Changing a nanobody at its interface with a divalent cation tolerance protein

The starting design is a 126-residue nanobody that sits against its target using all three CDR loops. The target is a periplasmic divalent cation tolerance protein from Pseudomonadota.

Target sequence: MHSQYIQLQVTVNDRKLAEQLIRALLQKRLIACGQCLPKMDSYYQWQGKIAIDEEYLLLLKTRRQHYQAAEQMIIKHHPYETPEIIATDIAVGHKAYLTWIQDET

Starting nanobody: QVQLQESGGGLVQAGGSLRLSCAASGGTDSIFTMAWFRQAPGKAREFAAGITVVTGLTDYEDSVKGRFTISRDNAKNTMYLQMNSLKPEDTAVYYCAARGKLAGRSNSNRDDYKYWGKGTQVTVSS

Computed backbone of the complex, before any changes:
């Protein structure tokens, strides 16, 4: 069983892109809420070595039915060929908040 | 293969304005970001302004911020640089450059541009 409500997790390498992407997703009602966390260090395997980059993590609240459309918009705007776009189920939440996600998407 | 052609350079007095154009052709679907670089005599080529194709996000080097405006006409695949309040220090060859998306998920080559124009001279007299 999967929750109707999901949180997307997306990394970007530019704060202006984060803002523009969140605004675009909100304007299309593909998400109800988006947060851009402070700049962070990302550690990852690349070409046989550990790479370290500064990136921004986006947390996006929406409904499962919007995942594919949100993913397509994120890919289109993203500078990486293989961007991090994943979703987790919101297993439980404050009823009024979840209802608000439904109403705004 | 992507080809870039600059135009609009010339001689202008200090305080004046000039608009550069860069037309892109061939394989332009692979372009994600376009930029202007400039190279003054005896100096390294340096970033001046950039714009992303899909999102129109702009970035400027501090010395041109507020005076230069980068824009793009998506229908014509043409990038523009409006240069106002020009100073003699702006004298340089201005190059149009373009790049695709970053390979994989790596940010390591974000400043490497693959396609370059031949450049257009801008000369600002005092």
């Amino acid at each position: 069983m999967h929750s109707q409500y999901i949180q997307l997790q997306v990394t970007v390498n530019d704060r202006k892109l984060a803002e523009q992407l969140i605004r675009a997703l909100l304007q299309k009602r593909l998400i109800a809420c988006g947060q851009c966390l402070p700049k962070m260090d990302s550690y990852y395997q690349w070409q046989g070595k550990i790479a370290i980059d500064e990136e921004y993590l986006l947390l996006l609240k929406t409904r499962r039915q919007h995942y594919q459309a949100a993913e397509q918009m994120i890919i289109k705007h993203h500078p990486y060929e293989t961007p991090e776009i994943i979703a987790t189920d919101i297993a439980v939440g404050h009823k009024a908040y979840l209802t608000w996600i439904q109403d705004e998407t | 293969q992507v080809q870039l052609q600059e135009s609009g350079g010339g001689l202008v007095q200090a305080g004046g304005s000039l608009r550069l154009s860069c037309a892109a052709s061939g394989g332009t679907d692979s372009i994600f970001t376009m930029a202007w670089f400039r190279q003054a005599p005896g100096k390294a080529r340096e970033f001046a302004a950039g714009i992303t194709v899909v999102t129109g996000l702009t970035d400027y080097e501090d010395s041109v911020k507020g005076r230069f405006t980068i824009s793009r006409d998506n229908a014509k695949n043409t990038m523009y640089l409006q240069m106002n309040s020009l100073k003699p220090e702006d004298t340089a060859v201005y190059y149009c450059a373009a790049r695709g998306k970053l390979a994989g998920r790596s940010n390591s080559n974000r400043d490497d541009y693959k396609y370059w124009g031949k450049g257009t001279q801008v000369t600002v007299s005092s």

Numbering runs sequentially along each chain, not by an antibody scheme. The nanobody's CDR1 (Phe32) and CDR2 (Val54 to Thr58) lie against target helices bearing Lys16, Leu17, Gln20, Lys76 and His77. CDR3 (from Lys101) follows the target's Pro79 to Glu81 loop and reaches strand residues Tyr44, Trp46, Asp53 and Glu55. Every structure and effect on binding here is computed, and none is measured. Each mutant is made from, and compared with, the best design so far, called the reference. Changed residues are always the nanobody's, and the partners they touch are the target's.

Phe32 rests on His77, His78 and Pro79, while Ser106 hydrogen-bonds to Trp46 and lies against it. Does changing Phe32 to Val and Ser106 to Ala compromise recognition of the target? Yes, predicted recognition suffers badly. The mutant has no reliable placement. Losing either the aromatic ring or the hydroxyl could be responsible.

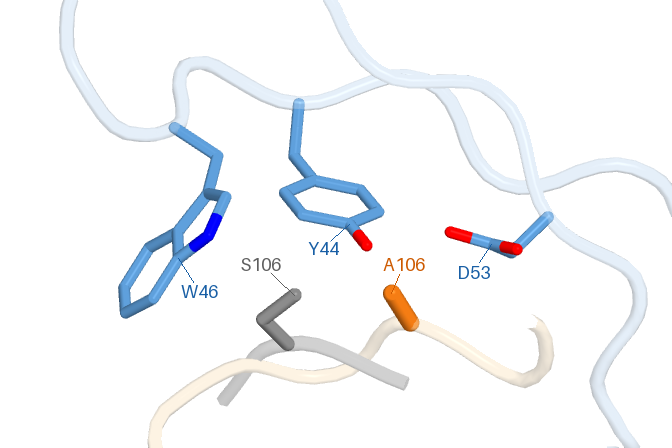
Ser106 to Ala near target Tyr44, Trp46 and Asp53, with the old side chain gray, the new one orange and target residues blue. Throughout, dashed lines are the polar contacts of just the one model drawn; the discussion ignores those that don't recur across predictions.

Leu102 pairs its backbone with those of Pro79 and Glu81 and leans on Tyr80. Which direction does affinity move with Leu102 to Gln? Upward, in the prediction, so this mutant becomes the reference. Gln102 keeps the same contacts, while nanobody Arg105 gains a salt bridge to Glu84 and Gly104 loses its backbone bonds to Glu81 and Thr82. The benefit may come from the loop resettling.

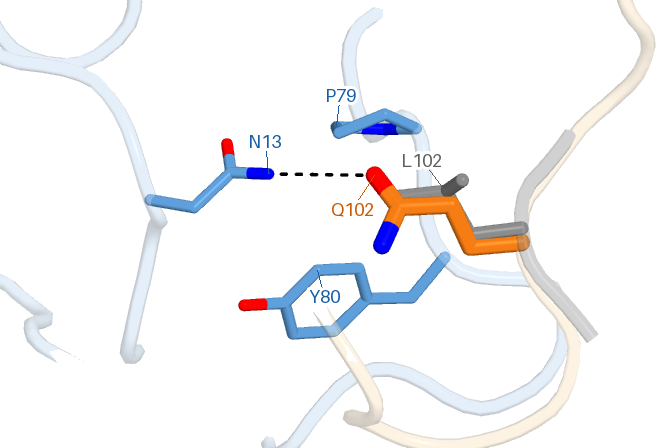
Leu102 to Gln beside target Asn13, Pro79 and Tyr80.

Thr55 makes a backbone hydrogen bond to Gln20 and touches His77, while Thr58 only grazes Lys16. Does a mutant with Thr55 to Ile and Thr58 to Ser retain, exceed or fall short of the reference's binding? It is predicted to fall short. Ile55 touches Gln20 and His77 without the hydrogen bond, Ser58 still grazes Lys16, and nanobody Leu57 loses touch with Gln20. The larger isoleucine may displace CDR2, though the changes are not separated.

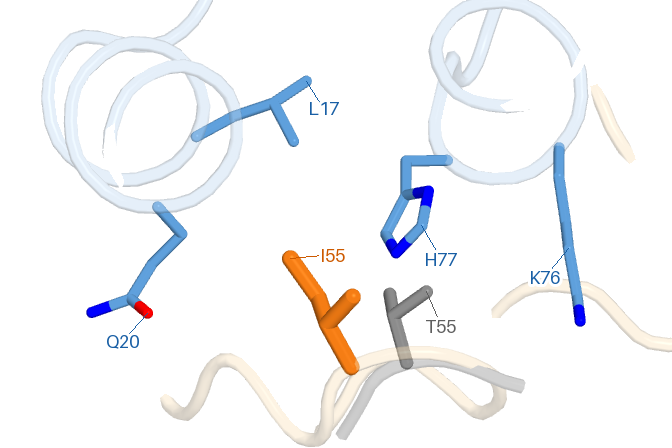
Thr55 to Ile among target Leu17, Gln20, Lys76 and His77.

Next to Thr55 and its contacts with Gln20 and His77, Gly56 just brushes Gln20. Do Thr55 to Ala and Gly56 to Glu make a stronger binder or a weaker one? A weaker one, as modelled. Ala55 hardly reaches either partner, and Glu56 finds no lasting contact. Alanine may be too small, or the loop may need glycine's flexibility.

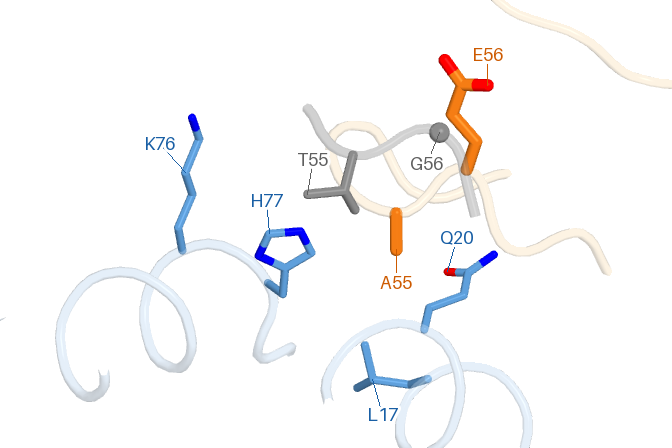
Thr55 to Ala and Gly56 to Glu near target Leu17, Gln20, Lys76 and His77.

Gln102 holds the Pro79 to Glu81 loop, and Ser106 now makes a backbone hydrogen bond to Tyr44. Does changing both Gln102 and Ser106 to Val compromise recognition? Yes, predicted recognition declines. Val102 preserves the glutamine's contacts, whereas Val106 lies against Tyr44 without the bond. Valine branches close to the backbone and could restrict the loop at either position.

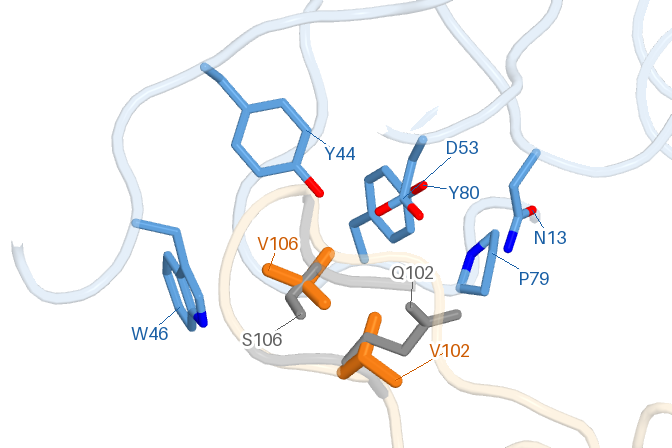
Gln102 to Val and Ser106 to Val with target Asn13, Tyr44, Trp46, Asp53, Pro79 and Tyr80.

Asn107 makes a backbone hydrogen bond to Asp53. Which way does affinity move with Asn107 to Trp? Sharply downward, in the prediction. No dependable pose emerges, so contacts cannot explain the result. Perhaps the loop, as arranged in this reference, has no room for the large indole ring.

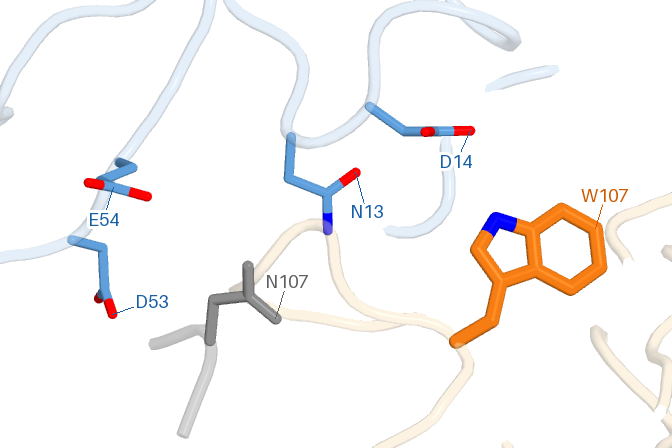
Asn107 to Trp, laid onto the earlier design's pose, near target Asn13, Asp14, Asp53 and Glu54.

Gly104 makes only glancing contact with Trp46 and Tyr80. Does Gly104 to Asp retain, exceed or fall short of the reference's binding? It roughly retains it, by prediction, and the reference stays. Asp104 settles against Trp46, so there appears to be room for a side chain but little reward for this one.

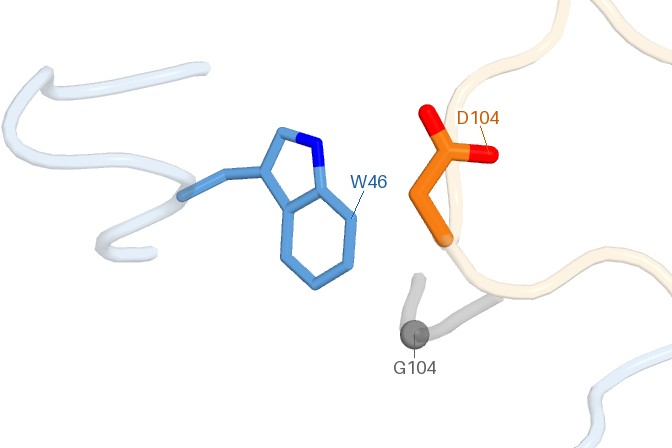
Gly104 to Asp beside target Trp46.

Leu57 lies on Lys16, Leu17 and Gln20, while Asn109 has no persistent partner. Do Leu57 to Val and Asn109 to Trp give a stronger binder or a weaker one? A stronger one is predicted, and both changes enter the reference. Val57 covers the same helix patch, and Trp109 hydrogen-bonds to Asp14, presumably through its ring NH. Nanobody Arg105 gains a backbone bond to Asn13 and contact with Glu55 but loses its Glu84 salt bridge, and Thr55 trades its Gln20 bond for packing. The added hold on Asp14 may help, although neither change is tested alone.

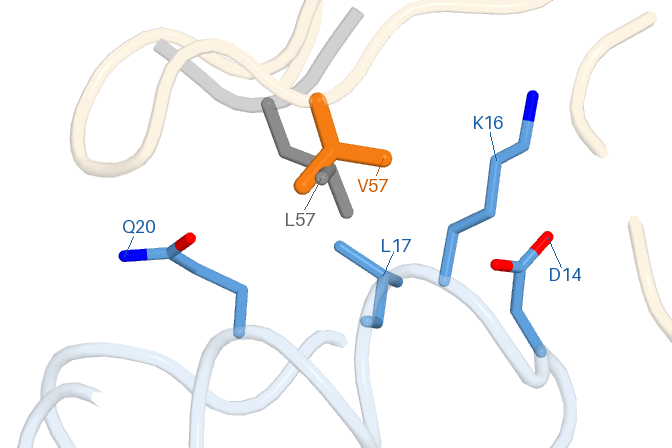
Leu57 to Val near target Asp14, Lys16, Leu17 and Gln20.

Val57 sits on Lys16, Leu17 and Gln20, and Gln102 touches Tyr80 while pairing with Pro79 and Glu81. Do Val57 to Leu and Gln102 to Leu compromise recognition? Yes, severely, according to the prediction. Leu57 misses Gln20 and Leu102 misses Tyr80. Nanobody Arg105 loses its Asn13 bond, and regained contacts, including its Glu84 salt bridge, do not compensate. This mutant is the starting design plus Trp109, so that tryptophan seems insufficient by itself.

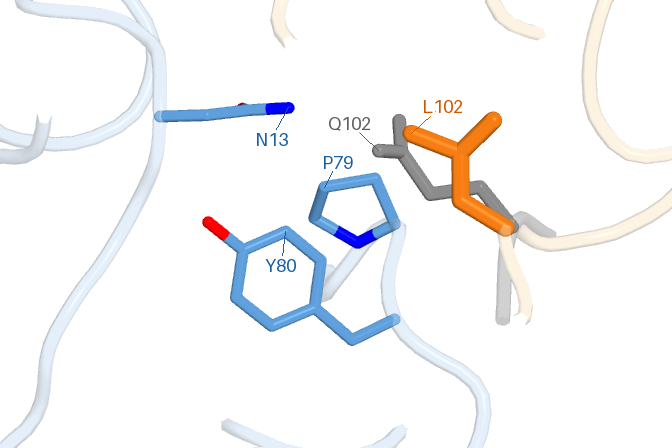
Gln102 to Leu beside target Asn13, Pro79 and Tyr80.

In the current reference, Asn107 hydrogen-bonds to Asp14 and the backbone of Asn13. Which direction does affinity move with Asn107 to Lys? Downward, as computed. Lys107 scarcely meets Asn13, and nanobody Arg105 loses a backbone bond to Tyr44. A positive charge might seem suited to Asp14, but no salt bridge forms, perhaps because the long, flexible chain is poorly placed.

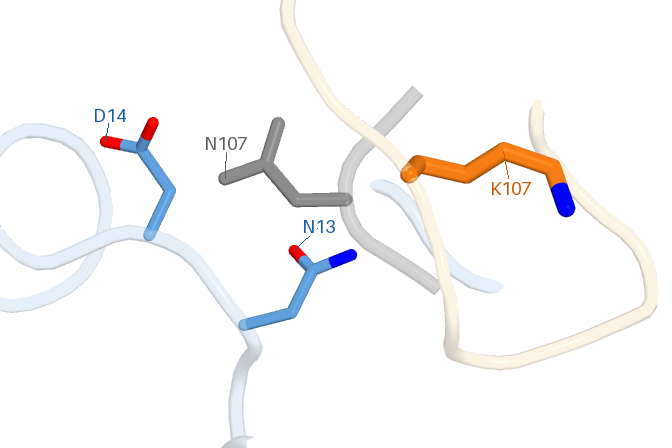
Asn107 to Lys beside target Asn13 and Asp14.

Thr58 and Ser106 now make backbone hydrogen bonds to Lys16 and Asn13, respectively. With Thr58 to Ser and Ser106 to Trp, is the reference's binding retained, exceeded or missed? It is predicted to be missed by a wide margin. Both bonds survive, while nanobody Arg105 exchanges its Asn13 bond for the Glu84 salt bridge. These modest shifts do not explain so large a loss.

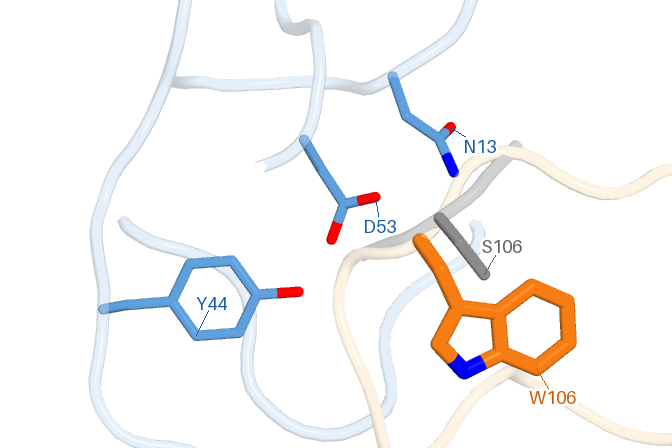
Ser106 to Trp near target Asn13, Tyr44 and Asp53.

Thr55 rests on Gln20 and His77, and Asn107 bonds to Asn13 and Asp14. Do Thr55 to Val and Asn107 to Lys yield a stronger binder or a weaker one? A weaker one, by prediction. Val55 keeps the threonine's contacts. Lys107 has a backbone bond to Asn13 but none to Asp14, and nanobody Arg105 again loses its Tyr44 bond. Since lysine also lowers predicted binding alone, it is the likelier cause.

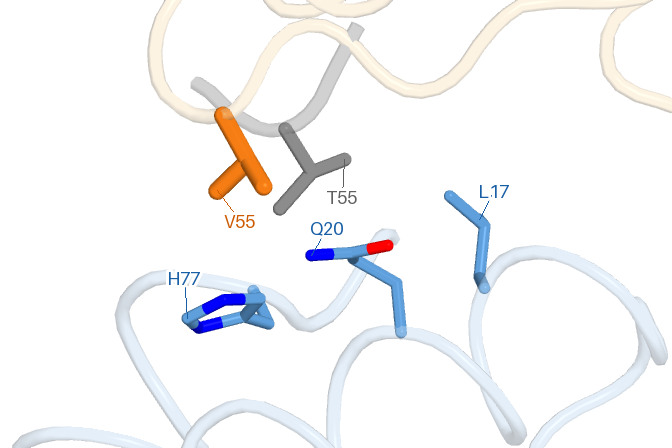
Thr55 to Val near target Leu17, Gln20 and His77.

Take the same two residues, Thr55 on Gln20 and His77, and Asn107 on Asn13 and Asp14. Do Thr55 to Asn and Asn107 to Trp compromise recognition? No, predicted recognition improves, and both changes join the reference. Asn55 hydrogen-bonds to Gln20 and His77. Trp107 makes a backbone bond to Asn13 and spreads across Asp14, Leu17, Pro79 and Tyr80. In the nanobody, Phe32 gains Leu17 and Arg105 gains bonds to Tyr80 and Glu84, though Gln102 leaves Tyr80, Arg105 loses its Tyr44 bond and Ser106 its Asn13 bond. The same tryptophan fared badly before Val57, Trp109 and Asn55 were present, so its fit probably depends on its surroundings.

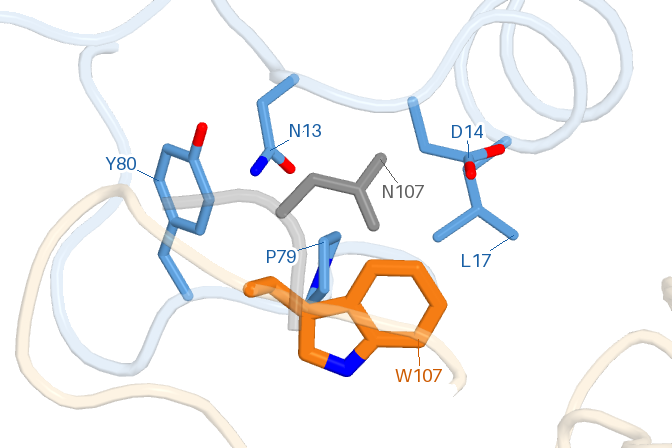
Asn107 to Trp among target Asn13, Asp14, Leu17, Pro79 and Tyr80.

Asn55 hydrogen-bonds to Gln20 and His77. Which way does affinity move with Asn55 to Val? Essentially nowhere in the prediction, and Asn55 stays. Val55 rests on Lys76 and His77, while nanobody Val54 leaves His77 and Arg105 recovers its Tyr44 bond. The asparagine's hydrogen bonds therefore look replaceable, which suggests that Trp107 supplied most of the preceding gain.

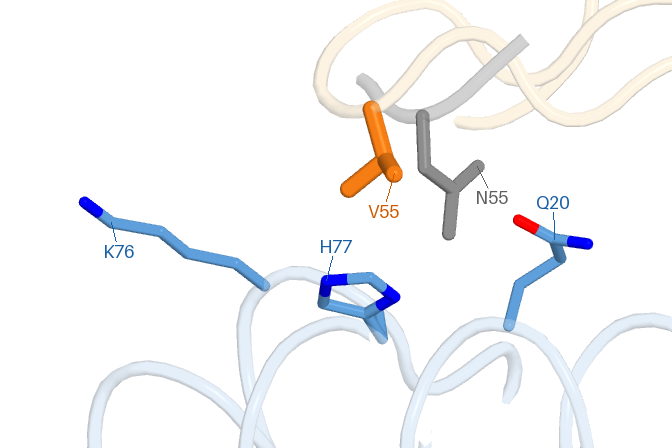
Asn55 to Val near target Gln20, Lys76 and His77.

Trp107 bonds to Asn13 and covers Asp14, Leu17, Pro79 and Tyr80. Does Trp107 to Ser retain, exceed or fall short of the reference's binding? It falls short, as modelled. Ser107 only skims Asn13. Nanobody Phe32 loses Leu17 and Arg105 its backbone bond to Tyr80, although Gln102 touches Tyr80 again. This single change supports the idea that the large ring fills a largely nonpolar space that serine leaves empty.

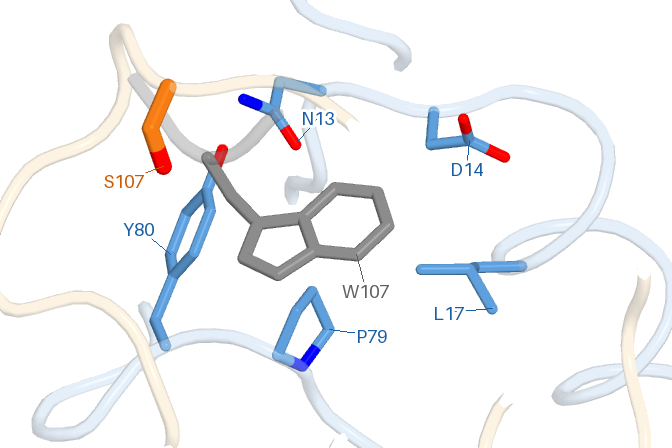
Trp107 to Ser among target Asn13, Asp14, Leu17, Pro79 and Tyr80.

Gln102 pairs backbones with Pro79 and Glu81, and Trp109 hydrogen-bonds to Asp14. Do Gln102 to Trp and Trp109 to Asn produce a stronger binder or a weaker one? A much weaker one is predicted, with no trustworthy pose. Crowding at 102, loss of the Asp14 bond, or both could be responsible.

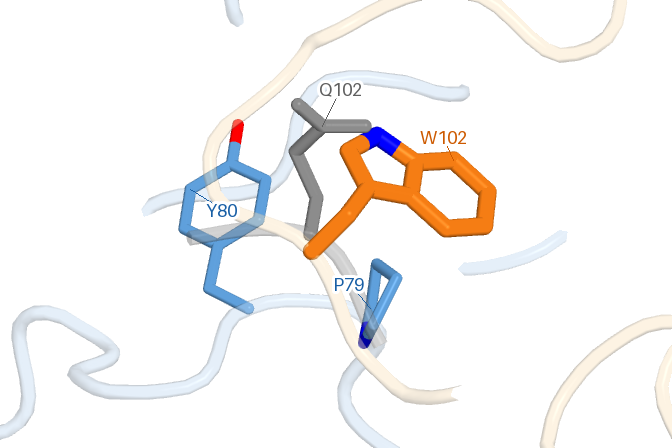
Gln102 to Trp beside target Pro79 and Tyr80.

Val57 lies against Lys16, Leu17 and Gln20. Does Val57 to Asn compromise recognition? Yes, computed recognition drops. Asn57 keeps Leu17 and Gln20 but loses Lys16. A polar amide is probably a poorer match for leucine and the hydrocarbon stem of lysine.

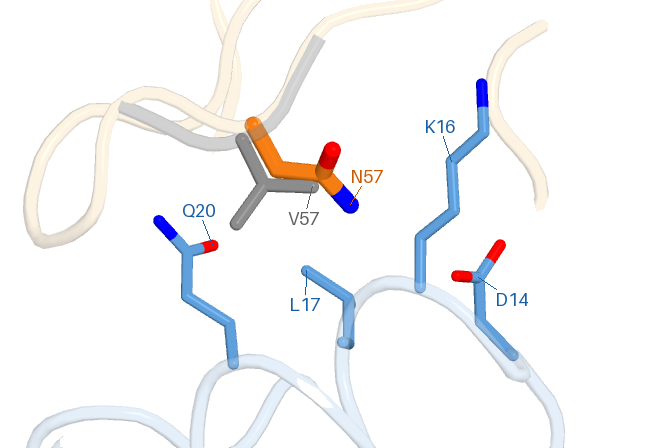
Val57 to Asn near target Asp14, Lys16, Leu17 and Gln20.

Val54 touches Lys76 and His77, and Val57 covers Lys16, Leu17 and Gln20. Where does affinity move with Val54 to Trp and Val57 to Glu? Downward, by prediction. Trp54 retains only Lys76, and Glu57 loses Gln20 without forming a salt bridge to Lys16. Either the bulk at 54 or the charge beside Leu17 may fit poorly.

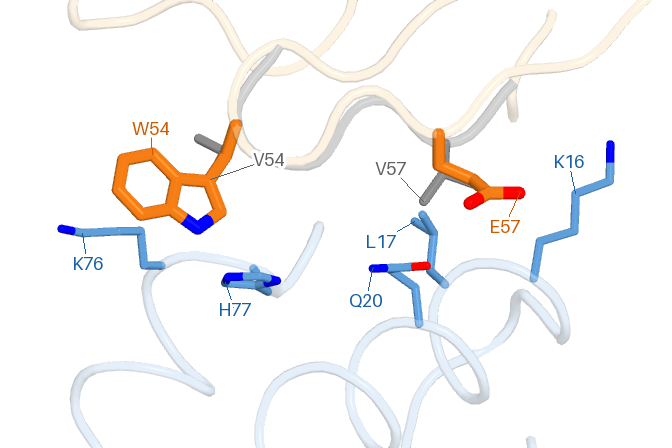
Val54 to Trp and Val57 to Glu with target Lys16, Leu17, Gln20, Lys76 and His77.

Ala103 rests on Trp46. Does Ala103 to Glu retain, exceed or fall short of the reference's binding? It is predicted to retain it, and the change is not carried forward. Glu103 still touches Trp46, perhaps with its charge pointing into solvent.

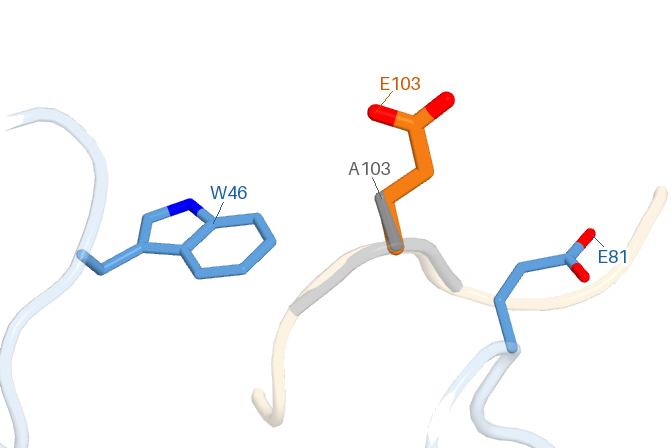
Ala103 to Glu near target Trp46 and Glu81.

The best design overall carries Thr55 to Asn, Leu57 to Val, Leu102 to Gln, Asn107 to Trp and Asn109 to Trp. Its interface is modelled with confidence, and its predicted binding is far better than the starting design's.

Final nanobody: QVQLQESGGGLVQAGGSLRLSCAASGGTDSIFTMAWFRQAPGKAREFAAGITVVNGVTDYEDSVKGRFTISRDNAKNTMYLQMNSLKPEDTAVYYCAARGKQAGRSWSWRDDYKYWGKGTQVTVSS

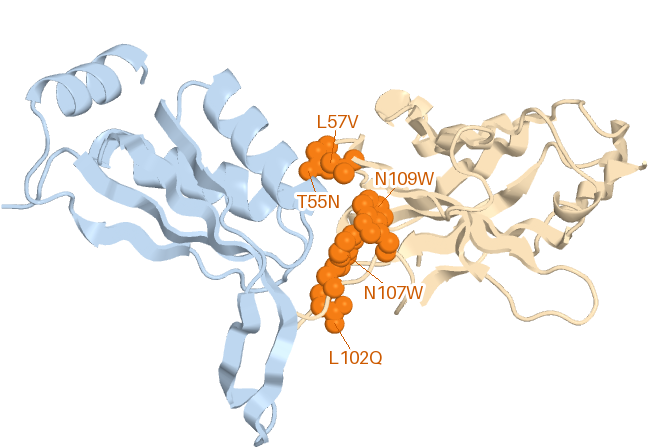
The whole final complex, with the target pale blue, the nanobody pale orange and side chains that differ from the start as orange spheres.

Against this target, the predictions favor a CDR3 that grips the Pro79 to Glu81 loop and reaches Asn13 and Asp14. Nanobody Lys101 bonds to the backbones of Ile75 and His78, and Arg105 forms salt bridges with Glu55 and Glu84, though neither is varied here. Position 102 pairs through its backbone, with glutamine preferred to leucine. Tryptophan at 107 covers Leu17, Pro79 and Tyr80, but is favored only alongside the other changes, including Val57 and the Trp109 that bonds to Asp14. On the helices, the predictions favor compact, nonpolar valine at 57 and accept asparagine or valine at 55. Positions 103 and 104, beside Trp46, each tolerate an acidic residue without gain.

The predictions disfavor lysine or serine at 107 and polar or acidic residues at 57. They also suggest keeping Phe32, Val54, Gly56, Thr58 and Ser106, more tentatively, because each is replaced only alongside another change.